Side-chain changes in a minibinder against an archaeal aromatic ring hydroxylase

The target is an aromatic ring hydroxylase from Archaea, or possibly one domain of it: MVDKDTVLEKLKEVYDPEIPFNIVDLGFIRDVVIDENGNVTVKMVLTSPFCPMMRYIIGNIKSKVREIKGVNEVNVVILDERWNPDMMSDEVKKKLGFTD

The starting binder is a helical protein of 91 residues: DKKRIKRVIKNFMMAFYYLRQDPSEDSLRRAKKYMKAARDLAKKTSSEKLRKRIDELYDEVEGATADDAEELRRAMTKFFRAFAKELEEED

Predicted complex (target, then binder):
Amino acid sequence: MVDKDTVLEKLKEVYDPEIPFNIVDLGFIRDVVIDENGNVTVKMVLTSPFCPMMRYIIGNIKSKVREIKGVNEVNVVILDERWNPDMMSDEVKKKLGFTD
Amino acid sequence: DKKRIKRVIKNFMMAFYYLRQDPSEDSLRRAKKYMKAARDLAKKTSSEKLRKRIDELYDEVEGATADDAEELRRAMTKFFRAFAKELEEED
Repeated sequence: MVDKDTVLEKLKEVYDPEIPFNIVDLGFIRDVVIDENGNVTVKMVLTSPFCPMMRYIIGNIKSKVREIKGVNEVNVVILDERWNPDMMSDEVKKKLGFTD
Repeated sequence: DKKRIKRVIKNFMMAFYYLRQDPSEDSLRRAKKYMKAARDLAKKTSSEKLRKRIDELYDEVEGATADDAEELRRAMTKFFRAFAKELEEED
């Protein structure tokens, strides 16, 4: 059975086309839900619901997660919350000067 | 000098963040404010390359309208990728 950590590791292979960090470290991924049949739901945030890069990022998420053995369907849900820089990992925040 | 450079990059990232928002005069104005801060901070660093690159970006952003946001993001993306590559090489 596919587990959440395996999906999260795979999602680190997906990058934002303008911000050169993976979408997990950027804090775009808010939750991953996996049912007993291997259906994966990725819950994420974006900077804008009208972002032209959204389709590209979603497509890459689906493509990458489907590579995992045991994954059946992949669904992506865009949450109401808007992304902001505080959502980035501590490592990326430090690299970009948001923390010491 | 590393702390000064990080403050430049933080302000650059804030400008980039506002350029990715829904188009508005407010978002563009905020982006311009952050780019000015980045340019002013870059003047205090010892890196001539950083000062020149930020100054060029500042000139583009200052002269821009909301219609120019995509072009600005492309220019900022090139800079960001080069800098992020250097960060990856730190450790």

The site consists mostly of target loops, including D16 to F21, T47 to F50, W83 and M88. It also takes in the helical K94 to L96 and the adjoining G97 and F98. All structures and outcomes here come from computation, and none from experiment.

Each variant is made from the best design so far, called the parent, and compared with it. Changes are always in the binder.

On helix 1, Y17 rests against target W83, N84 and P85. Loop residue Q21 grazes target T47, and E88 on helix 4 has no steady partner. What do Y17R, Q21G and E88M do?

Prediction: The variant comes out behind, with no reliable pose, and is dropped. Losing the aromatic ring beside target W83 may contribute.

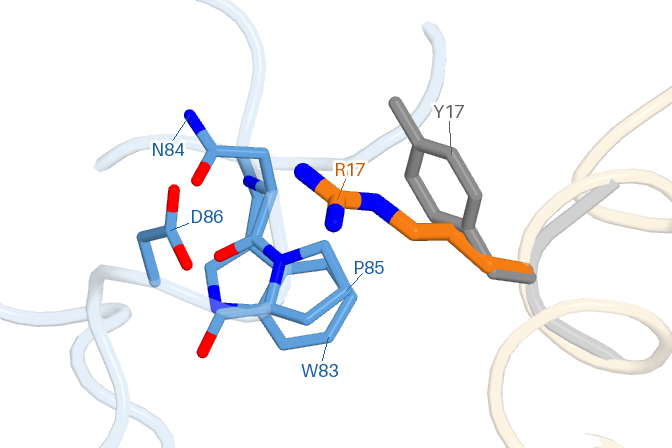
Y17R laid onto the parent's pose, with the old side chain gray, the new one orange, and target W83, N84, P85 and D86 blue. Throughout, dashed lines are the polar contacts of just the one model drawn; the text goes by what most predictions agree on, which may be fewer bonds.

I9 on helix 1 contacts target L96, while E70 on helix 4 makes no lasting contact. How do I9M and E70M fare?

Prediction: The pair is predicted to boost binding, and this variant becomes the parent. M9 only brushes target L96 and M70 finds no partner, so the contacts do not explain the gain.

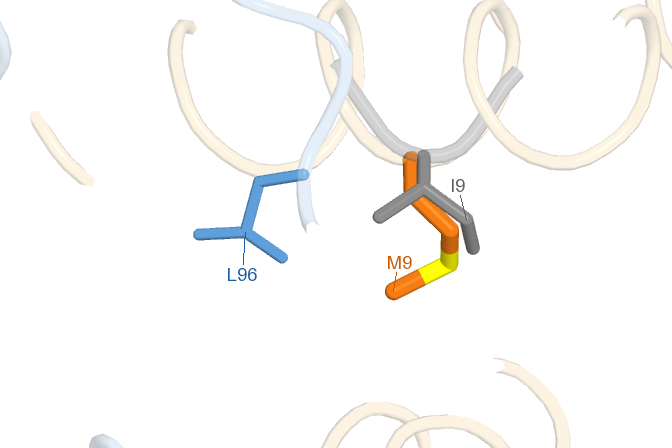
I9M beside target L96.

F16 on helix 1 lies against target E18 and I19, and L87 on helix 4 skims target K95 and L96. What follows from F16I and L87Y?

Prediction: These changes are expected to reduce affinity, so the parent stays. I16 hardly reaches target E18, and Y87 only grazes target K95. Isoleucine may be too short to replace the ring.

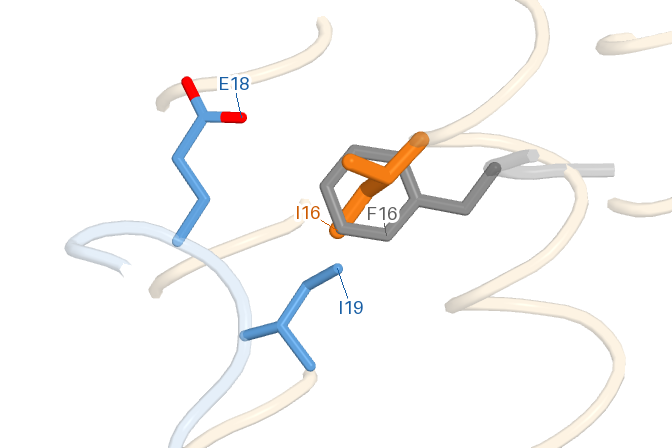
F16I with target E18 and I19.

On helix 4, R73 forms a salt bridge with target E18, and F80 nestles among target I19, P20, F21 and L96. What happens with R73Q and F80Y?

Prediction: The pair is predicted to destabilize the complex greatly and is discarded. No dependable pose emerges. Either losing the charge pair or putting a hydroxyl in a nonpolar patch could be responsible.

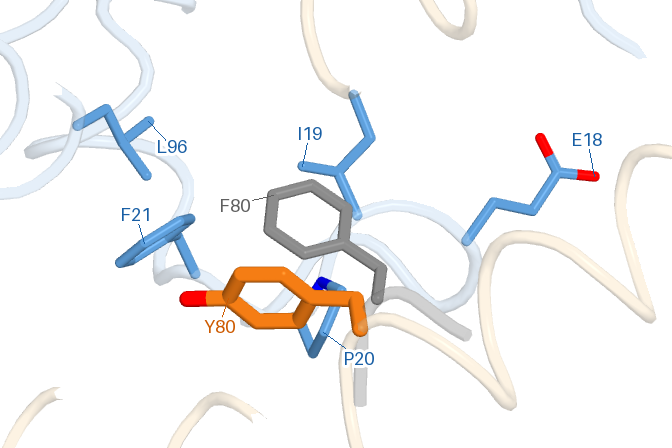
F80Y among target I19, P20, F21 and L96.

K10 on helix 1 touches target G97 and F98 and shares a backbone hydrogen bond with target L96. T77 on helix 4 meets target E18. What is the effect of K10N and T77I?

Prediction: The variant falls far behind the parent and cannot be placed confidently. Asparagine may weaken the helix, while isoleucine offers a carboxylate no polar partner.

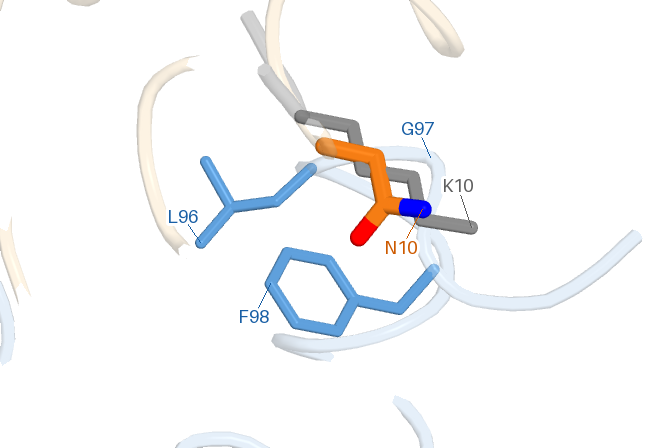
K10N near target L96, G97 and F98.

K6 on helix 1 hydrogen-bonds to the backbone of target K94 and leans on target K95, which the binder's L87 and E88 also graze. How do K6H, L87I and E88A compare?

Prediction: They are predicted to be very damaging and are not kept. H6 touches target G97 instead, I87 skims target K95, and A88 has no steady contact. The lost hydrogen bond is a plausible cost.

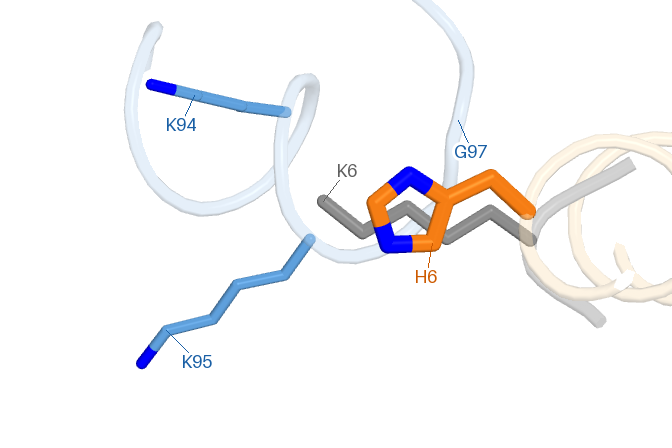
K6H with target K94, K95 and G97.

K10 lies along target L96 to F98, and T77 sits against target E18. What comes of K10M with T77K?

Prediction: Binding is predicted to diminish sharply, with no trustworthy pose, and the parent stands. Lysine might seem suited to target E18, but it could crowd the arginines already there. K10M may also contribute.

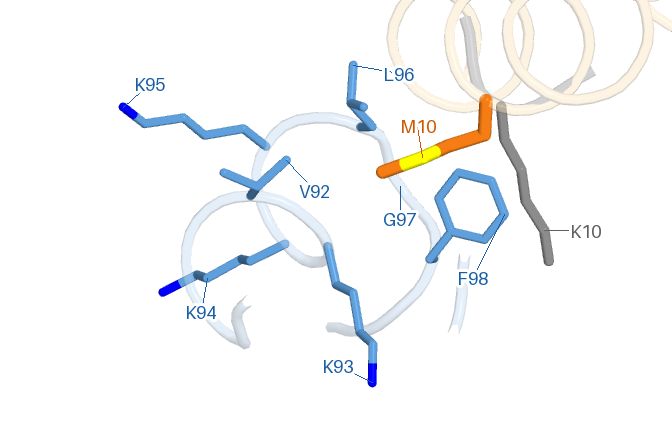
K10M laid onto the parent's pose, beside target V92 through F98.

R20 on helix 1 forms salt bridges with target D16 and E18 and contacts target I19 and T47. T77 also borders target E18. What do R20Y and T77Y bring?

Prediction: They are expected to reduce affinity greatly and are set aside. The pose is uncertain, but two bulky neutral rings probably suit this acidic patch poorly.

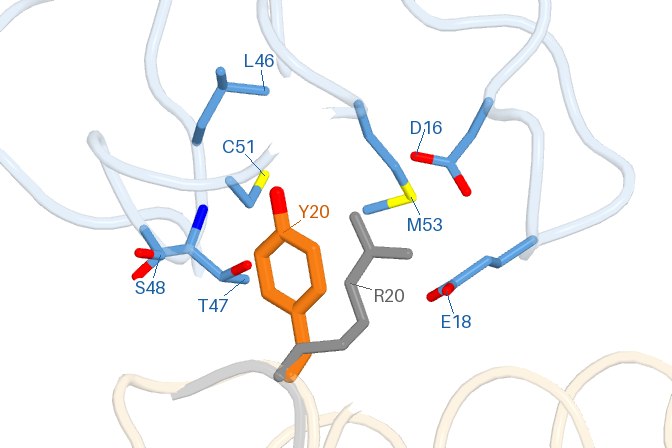
R20Y laid onto the parent's pose, near target D16, E18, T47 and S48.

M14 on helix 1 contacts target F98, and R81 on helix 4 hydrogen-bonds to the backbone of target P17. What about M14R and R81I?

Prediction: The variant comes out far behind the parent, without a reliable pose. Charge beside a nonpolar ring and the removal of a hydrogen-bond donor are both possible causes.

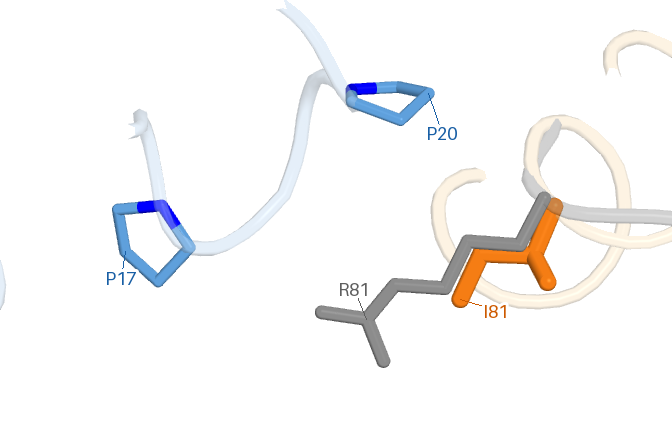
R81I laid onto the parent's pose, with target P17 and P20.

K6 bonds to the backbone of target K94, Y17 covers target W83 to P85, and F80 meets target I19 to F21 and L96. How do K6I, Y17M and F80L perform?

Prediction: The set is predicted to destabilize the complex severely and is dropped. The binder shifts: I6 meets target F98, M17 meets target F28, T47 and W83, and L80 retains only target I19. Binder K10 loses its backbone bond to target L96. The original side chains probably help hold the helices in register.

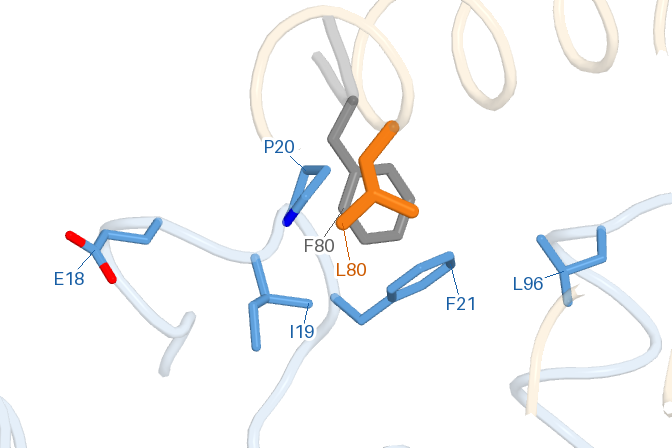
F80L among target I19, P20, F21 and L96.

M13 on helix 1 touches target I19, W83, L96 and F98. F80 covers the patch around target P20, and E88 grazes target K95. What results from M13F, F80D and E88K?

Prediction: The combination is predicted to be highly damaging, and the parent remains. F13 adds target M88 to its contacts, D80 keeps only target P20, and K88 has no steady partner. A carboxylate in a hydrophobic patch is the likeliest problem, though it is not tested alone.

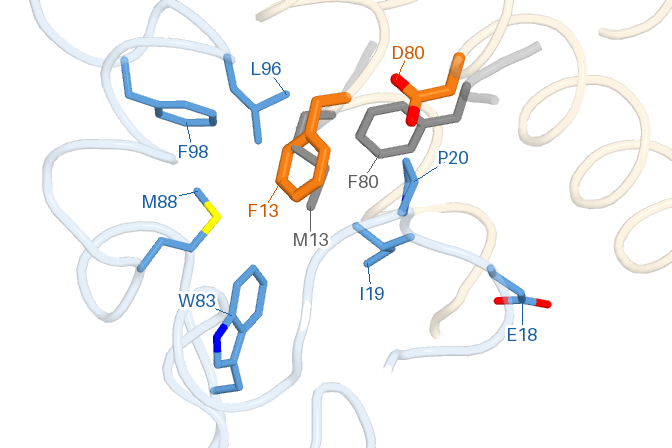
M13F and F80D with target I19, P20, W83, M88, L96 and F98.

M13 sits in the nonpolar cluster around target L96 and F98, while R73 pairs with target E18. What do M13S and R73Q do?

Prediction: They are predicted to diminish binding greatly and are discarded. No convincing pose is found. Serine probably leaves a gap, and glutamine cannot form the salt bridge.

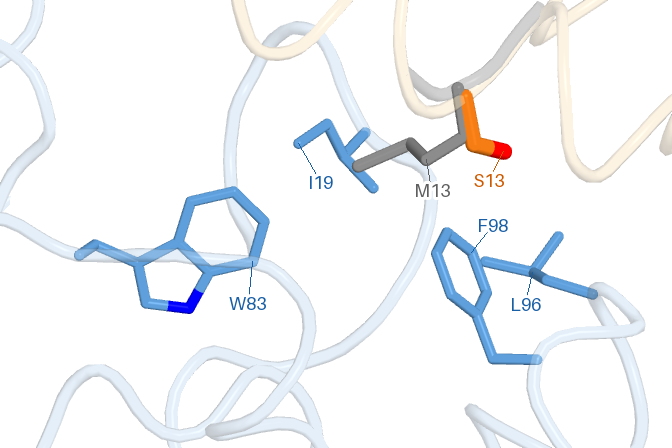
M13S laid onto the parent's pose, among target I19, W83, L96 and F98.

With K6 bonded to the backbone of target K94 and R73 paired with target E18, how do K6R and R73F fare?

Prediction: This variant comes out behind the parent. R6 only skims target K94 to G97, and F73 scarcely reaches target E18. Both polar interactions disappear, which may explain the decline.

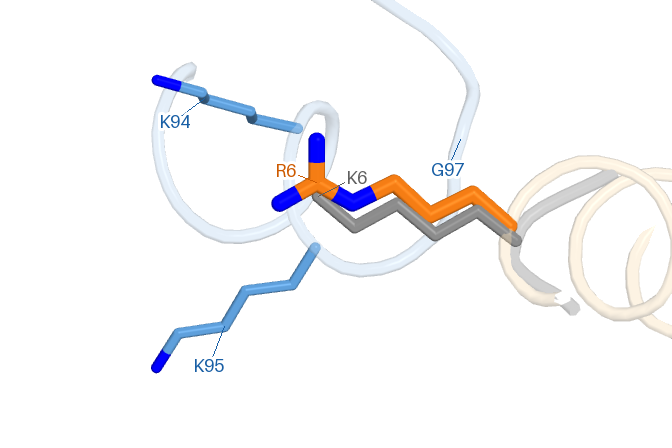
K6R near target K94, K95 and G97.

Loop residue D22 hydrogen-bonds to target S48, and A84 on helix 4 touches target P20. What follows from D22E and A84L?

Prediction: The pair is expected to enhance affinity and passes into the parent. E22 trades the hydrogen bond for contact with target F50, L84 spans target P20 and F21, and binder E88 gains a salt bridge with target K95. Broader nonpolar contact may help, though neither change is isolated.

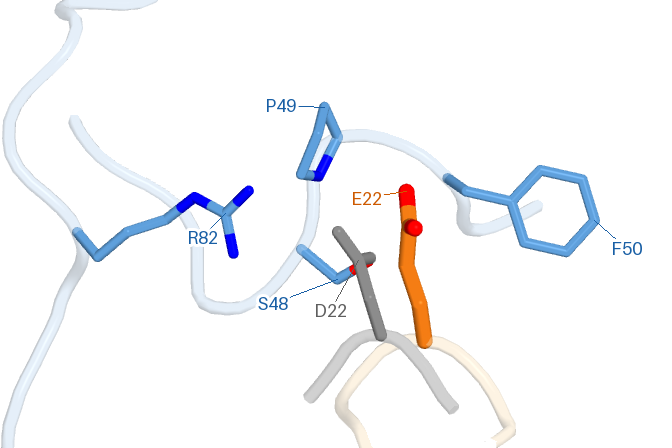
D22E with target S48, P49, F50 and R82.

M14 rests on target F98, and L84 on target P20 and F21. What is the effect of M14W and L84Q?

Prediction: The variant comes out far behind and is not kept. W14 reaches target P85 as well as F98, but Q84 loses target F21, and the salt bridge to target K95 goes. Glutamine may be too polar here, or tryptophan too bulky.

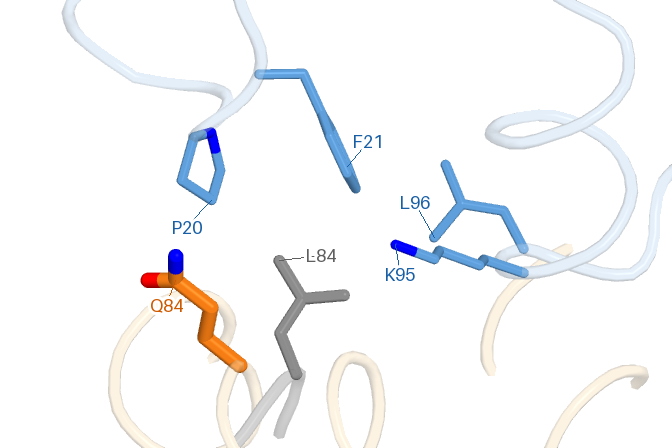
L84Q beside target P20, F21, K95 and L96.

Q21 brushes target T47 and S48, and T77 contacts target E18. What happens with Q21N and T77H?

Prediction: They are predicted to destabilize the complex greatly, so the parent stays. N21 makes only glancing contacts and H77 still meets target E18. However, binder R73 loses its packing against that glutamate, and binder R81 its bond to target P17, suggesting that histidine disturbs its neighbors.

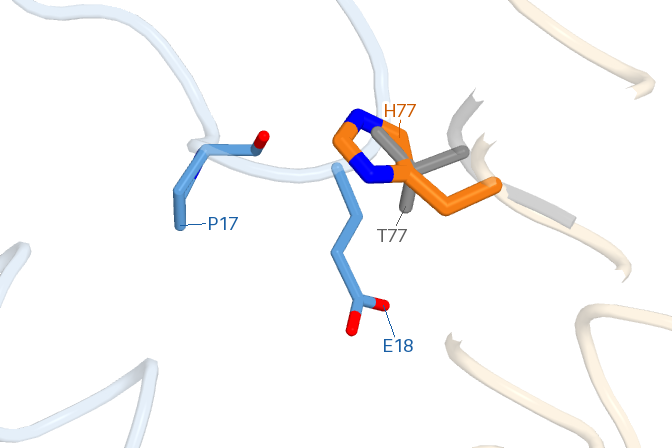
T77H with target P17 and E18.

M13 now contacts target L96 and F98, while R20 pairs with target D16 and E18. What comes of M13P and R20F?

Prediction: The changes are expected to reduce affinity steeply and are dropped. There is no reliable pose. Proline probably distorts helix 1, and phenylalanine cannot balance the acidic pair.

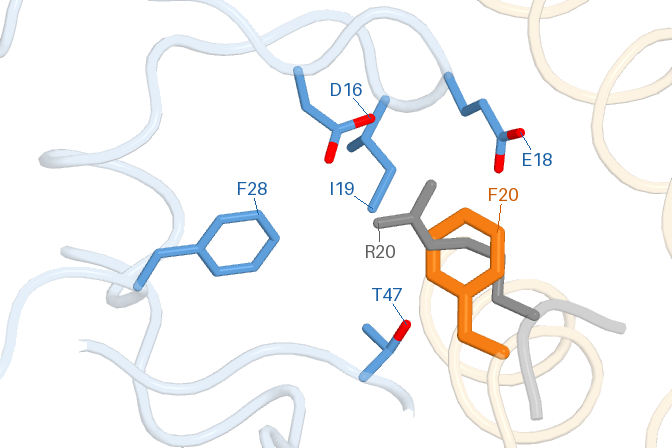
R20F near target D16, E18, I19 and T47.

M13 lies against target L96 and F98, whereas S27 on helix 2 and E86 on helix 4 have no steady partners. How do M13F, S27N and E86I compare?

Prediction: They are predicted to be advantageous and are carried forward. F13 contacts target I19, W83, M88, L96 and F98, while N27 and I86 stay off the interface. The salt bridge to target K95 is lost. The ring plausibly fills the cluster better, a benefit F80D may have masked earlier, although the other two changes could contribute.

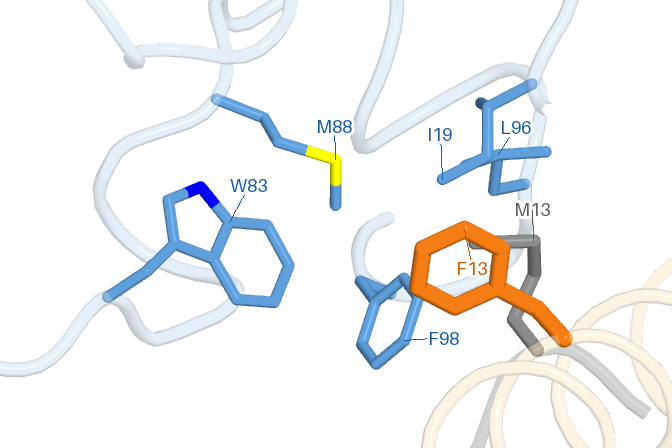
M13F among target I19, W83, M88, L96 and F98.

This variant is the best overall and comes out far ahead of the start in the prediction, with a confidently modelled interface. It carries I9M, M13F, D22E, S27N, E70M, A84L and E86I: DKKRIKRVMKNFFMAFYYLRQEPSEDNLRRAKKYMKAARDLAKKTSSEKLRKRIDELYDEVEGATADDAMELRRAMTKFFRAFLKILEEED

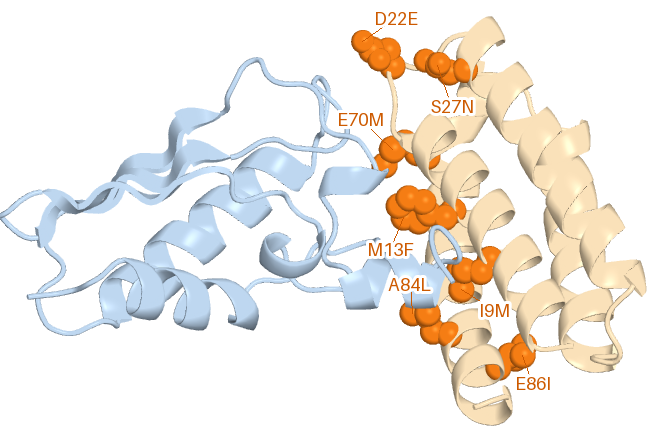
The final complex, with the target pale blue, the binder pale orange, and side chains that differ from the start as orange spheres.

The predictions favor a hydrophobic center built from binder helices 1 and 4. F13 fills the cluster around target W83, M88 and F98, while F80 and L84 together cover target I19 to F21. M9, M14 and the rings of F16 and Y17 extend this surface, and E22 reaches target F50.

Around that center, they favor keeping R20 and R73 against the target's acidic D16 and E18 patch, with a small threonine at binder position 77. Hydrogen bonds to the target backbone come from K6, R81 and the backbone of K10.

They disfavor variants with polar or smaller residues at binder position 80, serine or proline at 13, glutamine at 84, larger residues at 77, or replacements for the interface lysines and arginines. Because the changes come in groups, each of these single-position preferences remains an inference.